# Mutating a minibinder against an HTH cro/C1-type protein

The target, an HTH cro/C1-type domain-containing protein from Pseudomonadota: MITAIRDVRRAKGMTLAEVASACRPPTTAQTIGRLETGTRTVSVAWLNRIASALGVEAADLVQLPVRADLPVAAVLGPDGAAAPKRELVAVPPRAAAGAVAVAVQGSVGDYRAGDEIWCEKLAPDALGAALNRDVLLSRPGGRFLFGRLIGRDGGKLHVLPLGAGARQQVVADPPWAAVAVRLVRGL

The starting 67-residue minibinder: QRRRRRMSLEEFIRILKRLAEQFGGNEIEAFLFFEKHSRGFISDEHLFYMFRIYLRMESAKYRRRNQ

The site combined a hydrophobic patch (target Ile2, Val42, Val44, Leu47, Ala59, Val62 and Leu64) with a polar rim that included Thr41, Asn48 and Glu57. The binder covered it mainly with helices 2 and 3. All structures and binding outcomes here came from computation rather than measurement.

## Variant 1: R39I and R52S

Binder Arg39 touched target Val91 and Arg94 and hydrogen-bonded to the Pro92 backbone. Binder Arg52 touched target Ala59 and bonded to the Val62 backbone. The variant was predicted to bind far worse than the start. No reliable pose emerged; losing both arginines' hydrogen bonds may have been responsible.

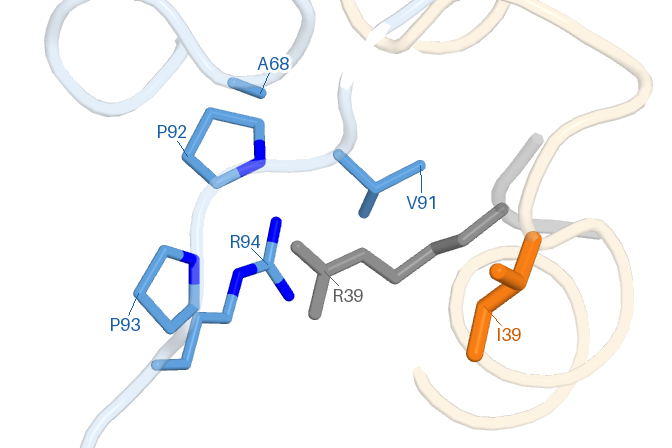
R39I overlaid on the earlier pose near target Val91, Pro92 and Arg94, with the old side chain gray, the new one orange and target residues blue. Dashes in these pictures mark polar contacts in a single prediction; the text follows the consensus of the predictions, so the two can differ.

## Variant 2: R52H and L55R

Binder Arg52 and Leu55 both contacted target Ala59 and Val62, and the leucine also reached Val44 and Leu47. By the score, this pair was far inferior to the start. The binder could not be placed with confidence. Burying a charge in the hydrophobic patch was a plausible cause, although the histidine may have contributed.

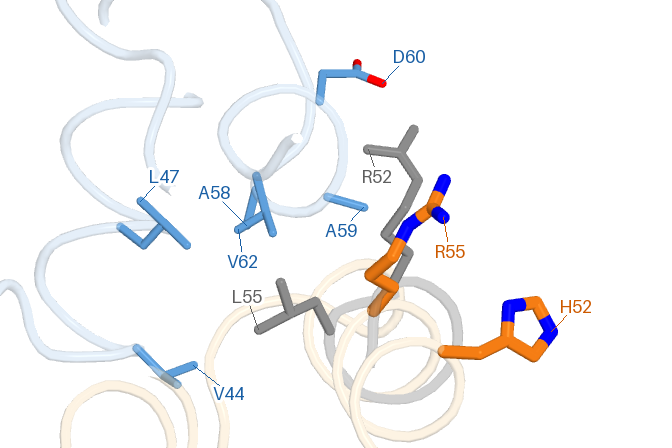
R52H and L55R overlaid on the earlier pose near target Val44, Leu47, Ala59 and Val62.

## Variant 3: Y62W

Binder Tyr62, late in helix 3, rested on target Asn48. The variant was predicted to bind better and became the working design. Tryptophan kept that contact and added target Arg49 and Ser52, suggesting that its larger ring usefully covered more of the target helix.

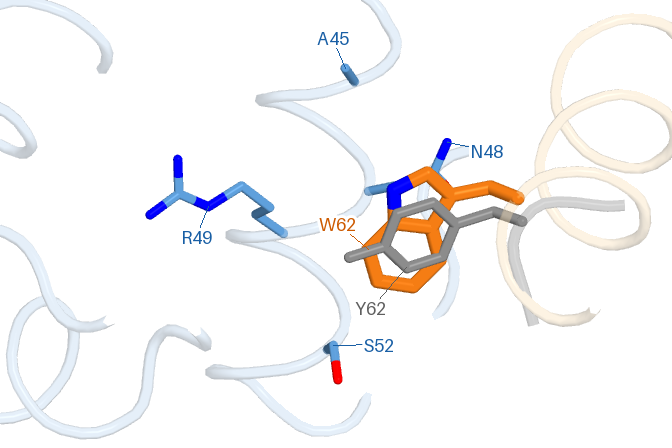
Y62W beside target Asn48, Arg49 and Ser52.

## Variant 4: L55M and S59E

In helix 3, binder Leu55 sat on the hydrophobic patch, and Ser59 hydrogen-bonded to target Asn48. The pair was superior by the score, and both mutations were carried forward.

Met55 lay against target Ala58, Ala59 and Val62. Glu59 touched target Asn48 and Glu57 and bonded to the Ala58 backbone, at a helix start, where a carboxylate is often favorable. Elsewhere, binder Asn26 gained a bond to the target Val42 backbone, while several contacts with target Ile2 disappeared. Neither mutation could be credited alone.

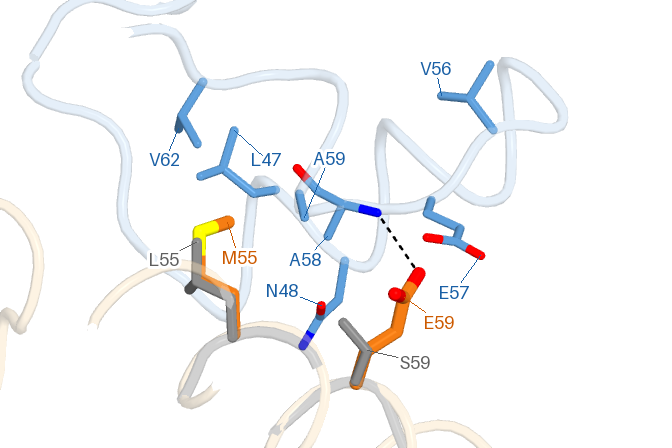
L55M and S59E near target Asn48, Ala58 and Val62, with the old binder overlaid on the new pose.

## Variant 5: N26H and E35R

Binder Asn26, in the loop before helix 2, touched target Ser43 and bonded to the Val42 backbone. Binder Glu35 bonded to the target Met1 backbone. Predicted binding was far worse than for the working design, with no dependable pose. Disruption of either hydrogen bond could have been the cause.

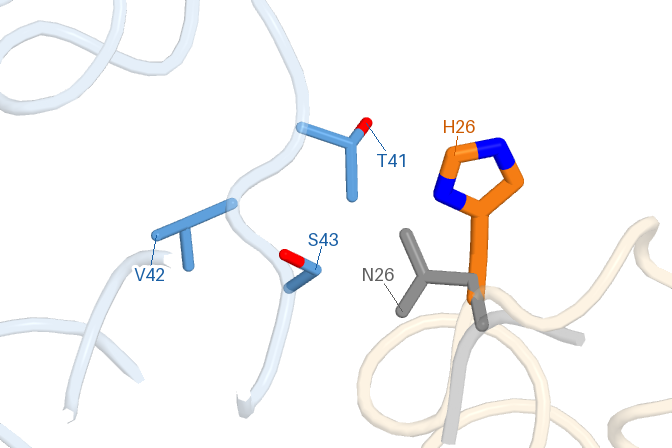
N26H overlaid on the earlier pose near target Thr41, Val42 and Ser43.

## Variant 6: E27V and F51V

Binder Glu27 touched target Val44, and binder Phe51 touched target Met1. The score placed this variant far below the working design, and its pose was uncertain. Two valines, which suit helices poorly, and the loss of an aromatic ring may have unsettled the binding face.

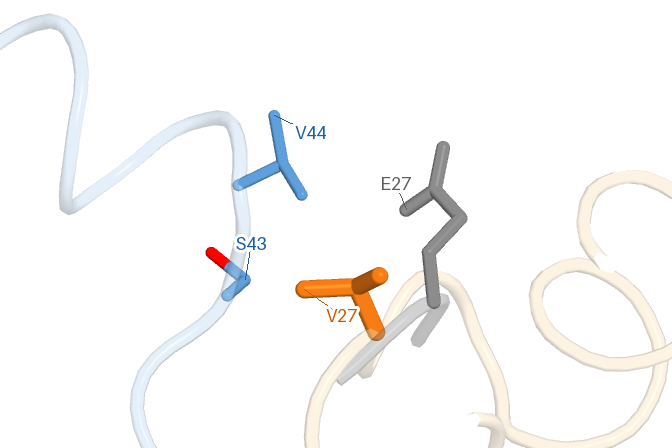
E27V overlaid on the earlier pose near target Ser43 and Val44.

## Variant 7: I28V and E35L

In helix 2, binder Ile28 contacted target Met1, Val42, Ser43 and Val44, while Glu35 bonded to the Met1 backbone. This variant was predicted to bind better, so both mutations joined the working design.

Val28 met target Ile2, Val42 and Ser43. Leu35 settled against target Leu64 and Pro65, and its backbone bonded to Arg67. Binder Phe31 and Leu32 moved from target Met1 back to Ile2, and binder Arg39 gained a salt bridge to target Asp69. Leucine probably suited its nonpolar neighbors, though its effect was not isolated.

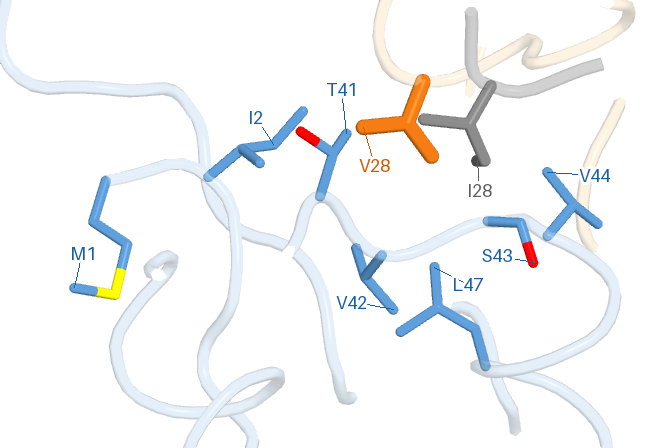
I28V among target Met1, Ile2, Val42, Ser43 and Val44.

## Variant 8: E27V and R52K

Binder Glu27 lay on target Val44; binder Arg52 touched target Ala59 and bonded to its backbone. The pair was inferior by the score and was dropped. Val27 formed a backbone-to-backbone bond with target Val42, while binder Asn26 lost its own bond there. Lys52 touched Ala59 without a hydrogen bond. Either loss might have mattered.

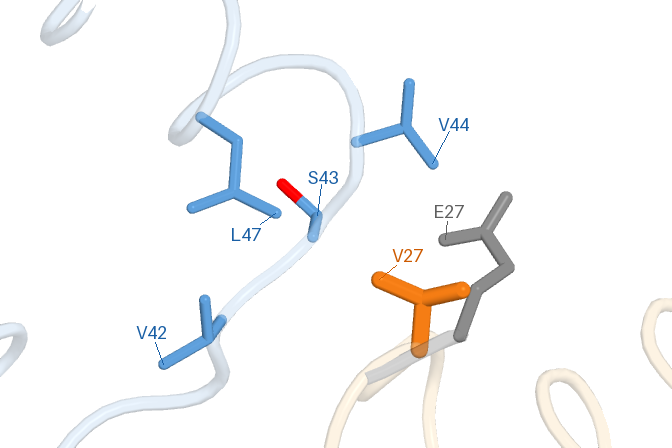
E27V near target Val42, Ser43 and Val44, with the old binder overlaid on the new pose.

## Variant 9: D44P and R52K

Binder Asp44, early in helix 3, touched target Leu64 and formed a salt bridge with Arg67; binder Arg52 bonded to target Ala59. Predicted binding was about the same, and the working design was kept. Pro44 contacted target Leu64 and Asp69, and Lys52 stayed on Ala59. Both lost polar interactions seemed dispensable here, and helix starts often tolerate proline.

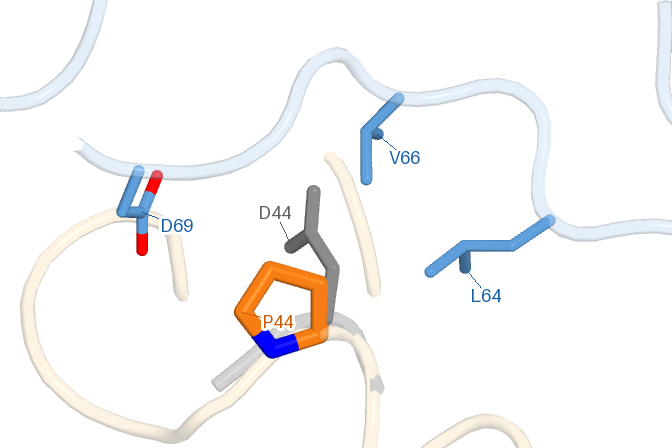
D44P near target Leu64 and Asp69, with the old binder overlaid on the new pose.

## Variant 10: E27V and D44P

Binder Glu27 contacted target Val44, and binder Asp44 engaged target Leu64 and Arg67. Together the mutations were predicted to make binding far worse. The pose shifted: Val27 stayed on Val44, Pro44 touched only target Asp69, and binder Glu59 and Trp62 lost target Asn48 and Ser52, respectively. Tolerance of the proline may have depended on the rest of the interface.

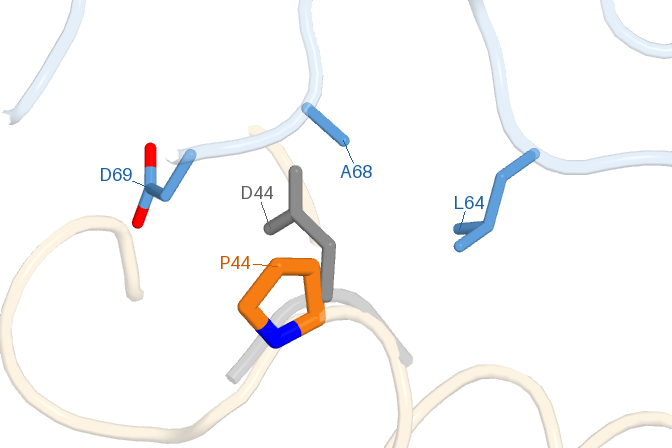
D44P near target Leu64, Ala68 and Asp69, with the old binder overlaid on the new pose.

## Variant 11: N26D

Binder Asn26 touched target Ser43 and bonded to the Val42 backbone. This single mutation was far inferior by the score. Aspartate still bonded to Val42 but touched target Thr41 instead of Ser43, and binder Arg39 lost its salt bridge. The contacts did not fully explain so large a drop; partly burying a new charge may have been costly.

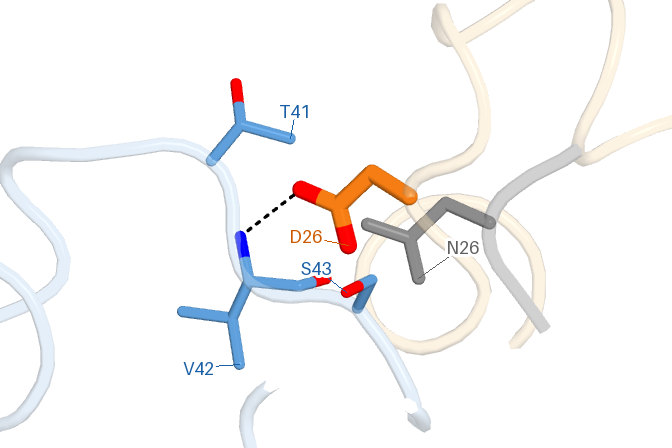
N26D beside target Thr41, Val42 and Ser43.

## Variant 12: E29R and R52K

Binder Glu29 hydrogen-bonded to target Thr41, and binder Arg52 to the target Ala59 backbone. The score was essentially unchanged, and neither mutation was adopted. Both new residues touched the same partners without hydrogen bonds, and binder Asn26 lost its bond to target Val42. Long side chains apparently packed well enough without those bonds.

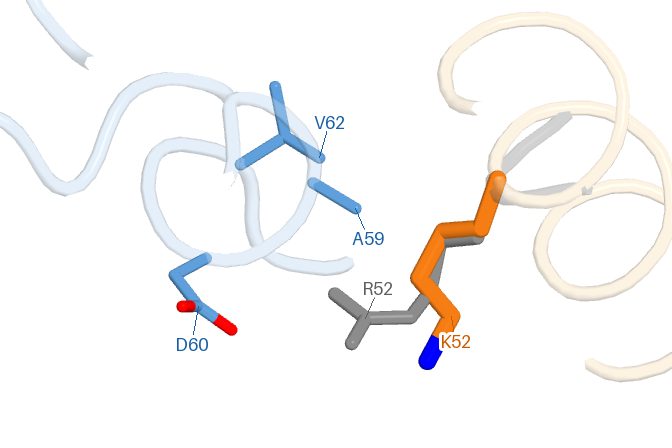
R52K beside target Ala59, Asp60 and Val62.

## Variant 13: L32E and R39K

Binder Leu32 lay on target Ile2, and binder Arg39 paired with target Asp69. The variant was predicted to bind worse than the working design. Glu32 remained on Ile2, Lys39 made no lasting contact, and binder Leu35 left target Leu64 and Pro65. A charge against isoleucine and the missing salt bridge were both plausible costs.

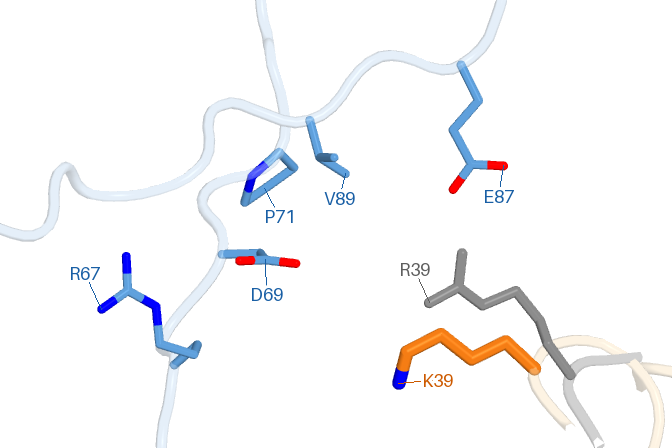
R39K near target Arg67, Asp69 and Pro71.

## Variant 14: E27V

Binder Glu27, which touched target Val44, was now mutated alone. The result was inferior by the score. As in variant 8, Val27 contacted target Ser43 and Val44 and bonded to the Val42 backbone, while binder Asn26 lost that partner's bond and Glu29 left target Thr41. Valine alone thus sufficed for this rearrangement, which probably cost more than it gained.

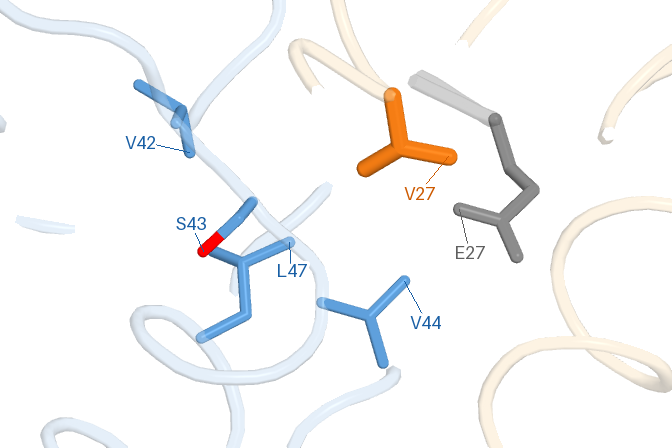
E27V beside target Val42, Ser43 and Val44.

## Variant 15: N26Q and R52Q

Binder Asn26 and Arg52 bonded to the backbones of target Val42 and Ala59, respectively. With two glutamines, the binder was predicted to bind far worse. Gln26 touched only target Thr41, Gln52 touched Ala59 without bonding, and binder Val28 lost target Val42 and Ser43. The longer amide at 26 may have displaced helix 2, though R52Q could have shared the blame.

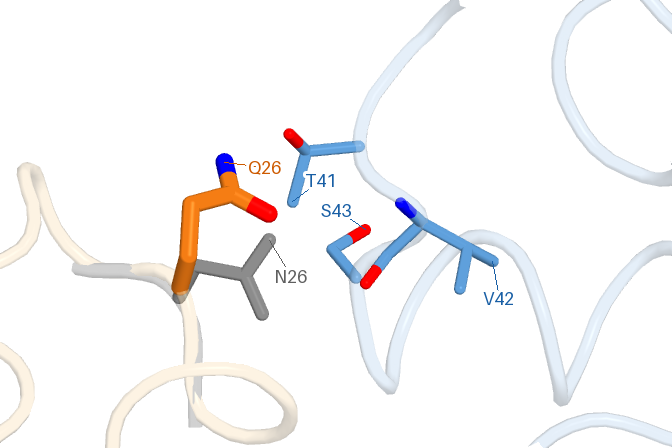
N26Q near target Thr41, Val42 and Ser43, with the old binder overlaid on the new pose.

## Final design: I28V, E35L, L55M, S59E and Y62W

Variant 7 was the best overall. It was predicted to bind far better than the start, with a confidently modelled interface.

Its sequence: QRRRRRMSLEEFIRILKRLAEQFGGNEVEAFLFFLKHSRGFISDEHLFYMFRIYMRMEEAKWRRRNQ

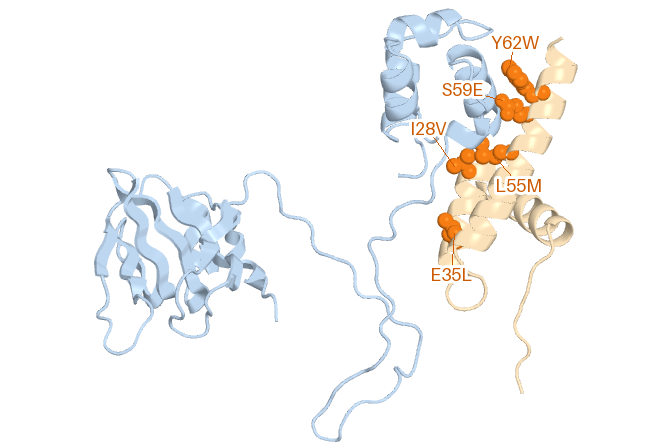
The final complex, with the target pale blue, the binder pale orange and the mutated side chains as orange spheres.

## What this target wants from a binder

The predictions favored a nonpolar center: binder Val28, Phe31 and Leu32 around target Ile2, binder Leu35 and Phe48 on the target's Val62–Pro65 stretch, and binder Met55 against target Leu47, Ala58, Ala59 and Val62. At the rim they favored tryptophan at binder position 62 and a short, neutral amide at 26, the preferences that single mutations supported, along with glutamate over valine at 27. Glutamate at 59, bonding to the target Ala58 backbone, and arginine at 39, reaching target Asp69, had support only from paired mutations.

Binder positions 29, 44 and 52 tolerated some changes without gain. The predictions argued against valine at 27 and aspartate at 26 and, less certainly, against larger residues at 26, a smaller one at 51, replacing Arg39, or charges at 32 and 55.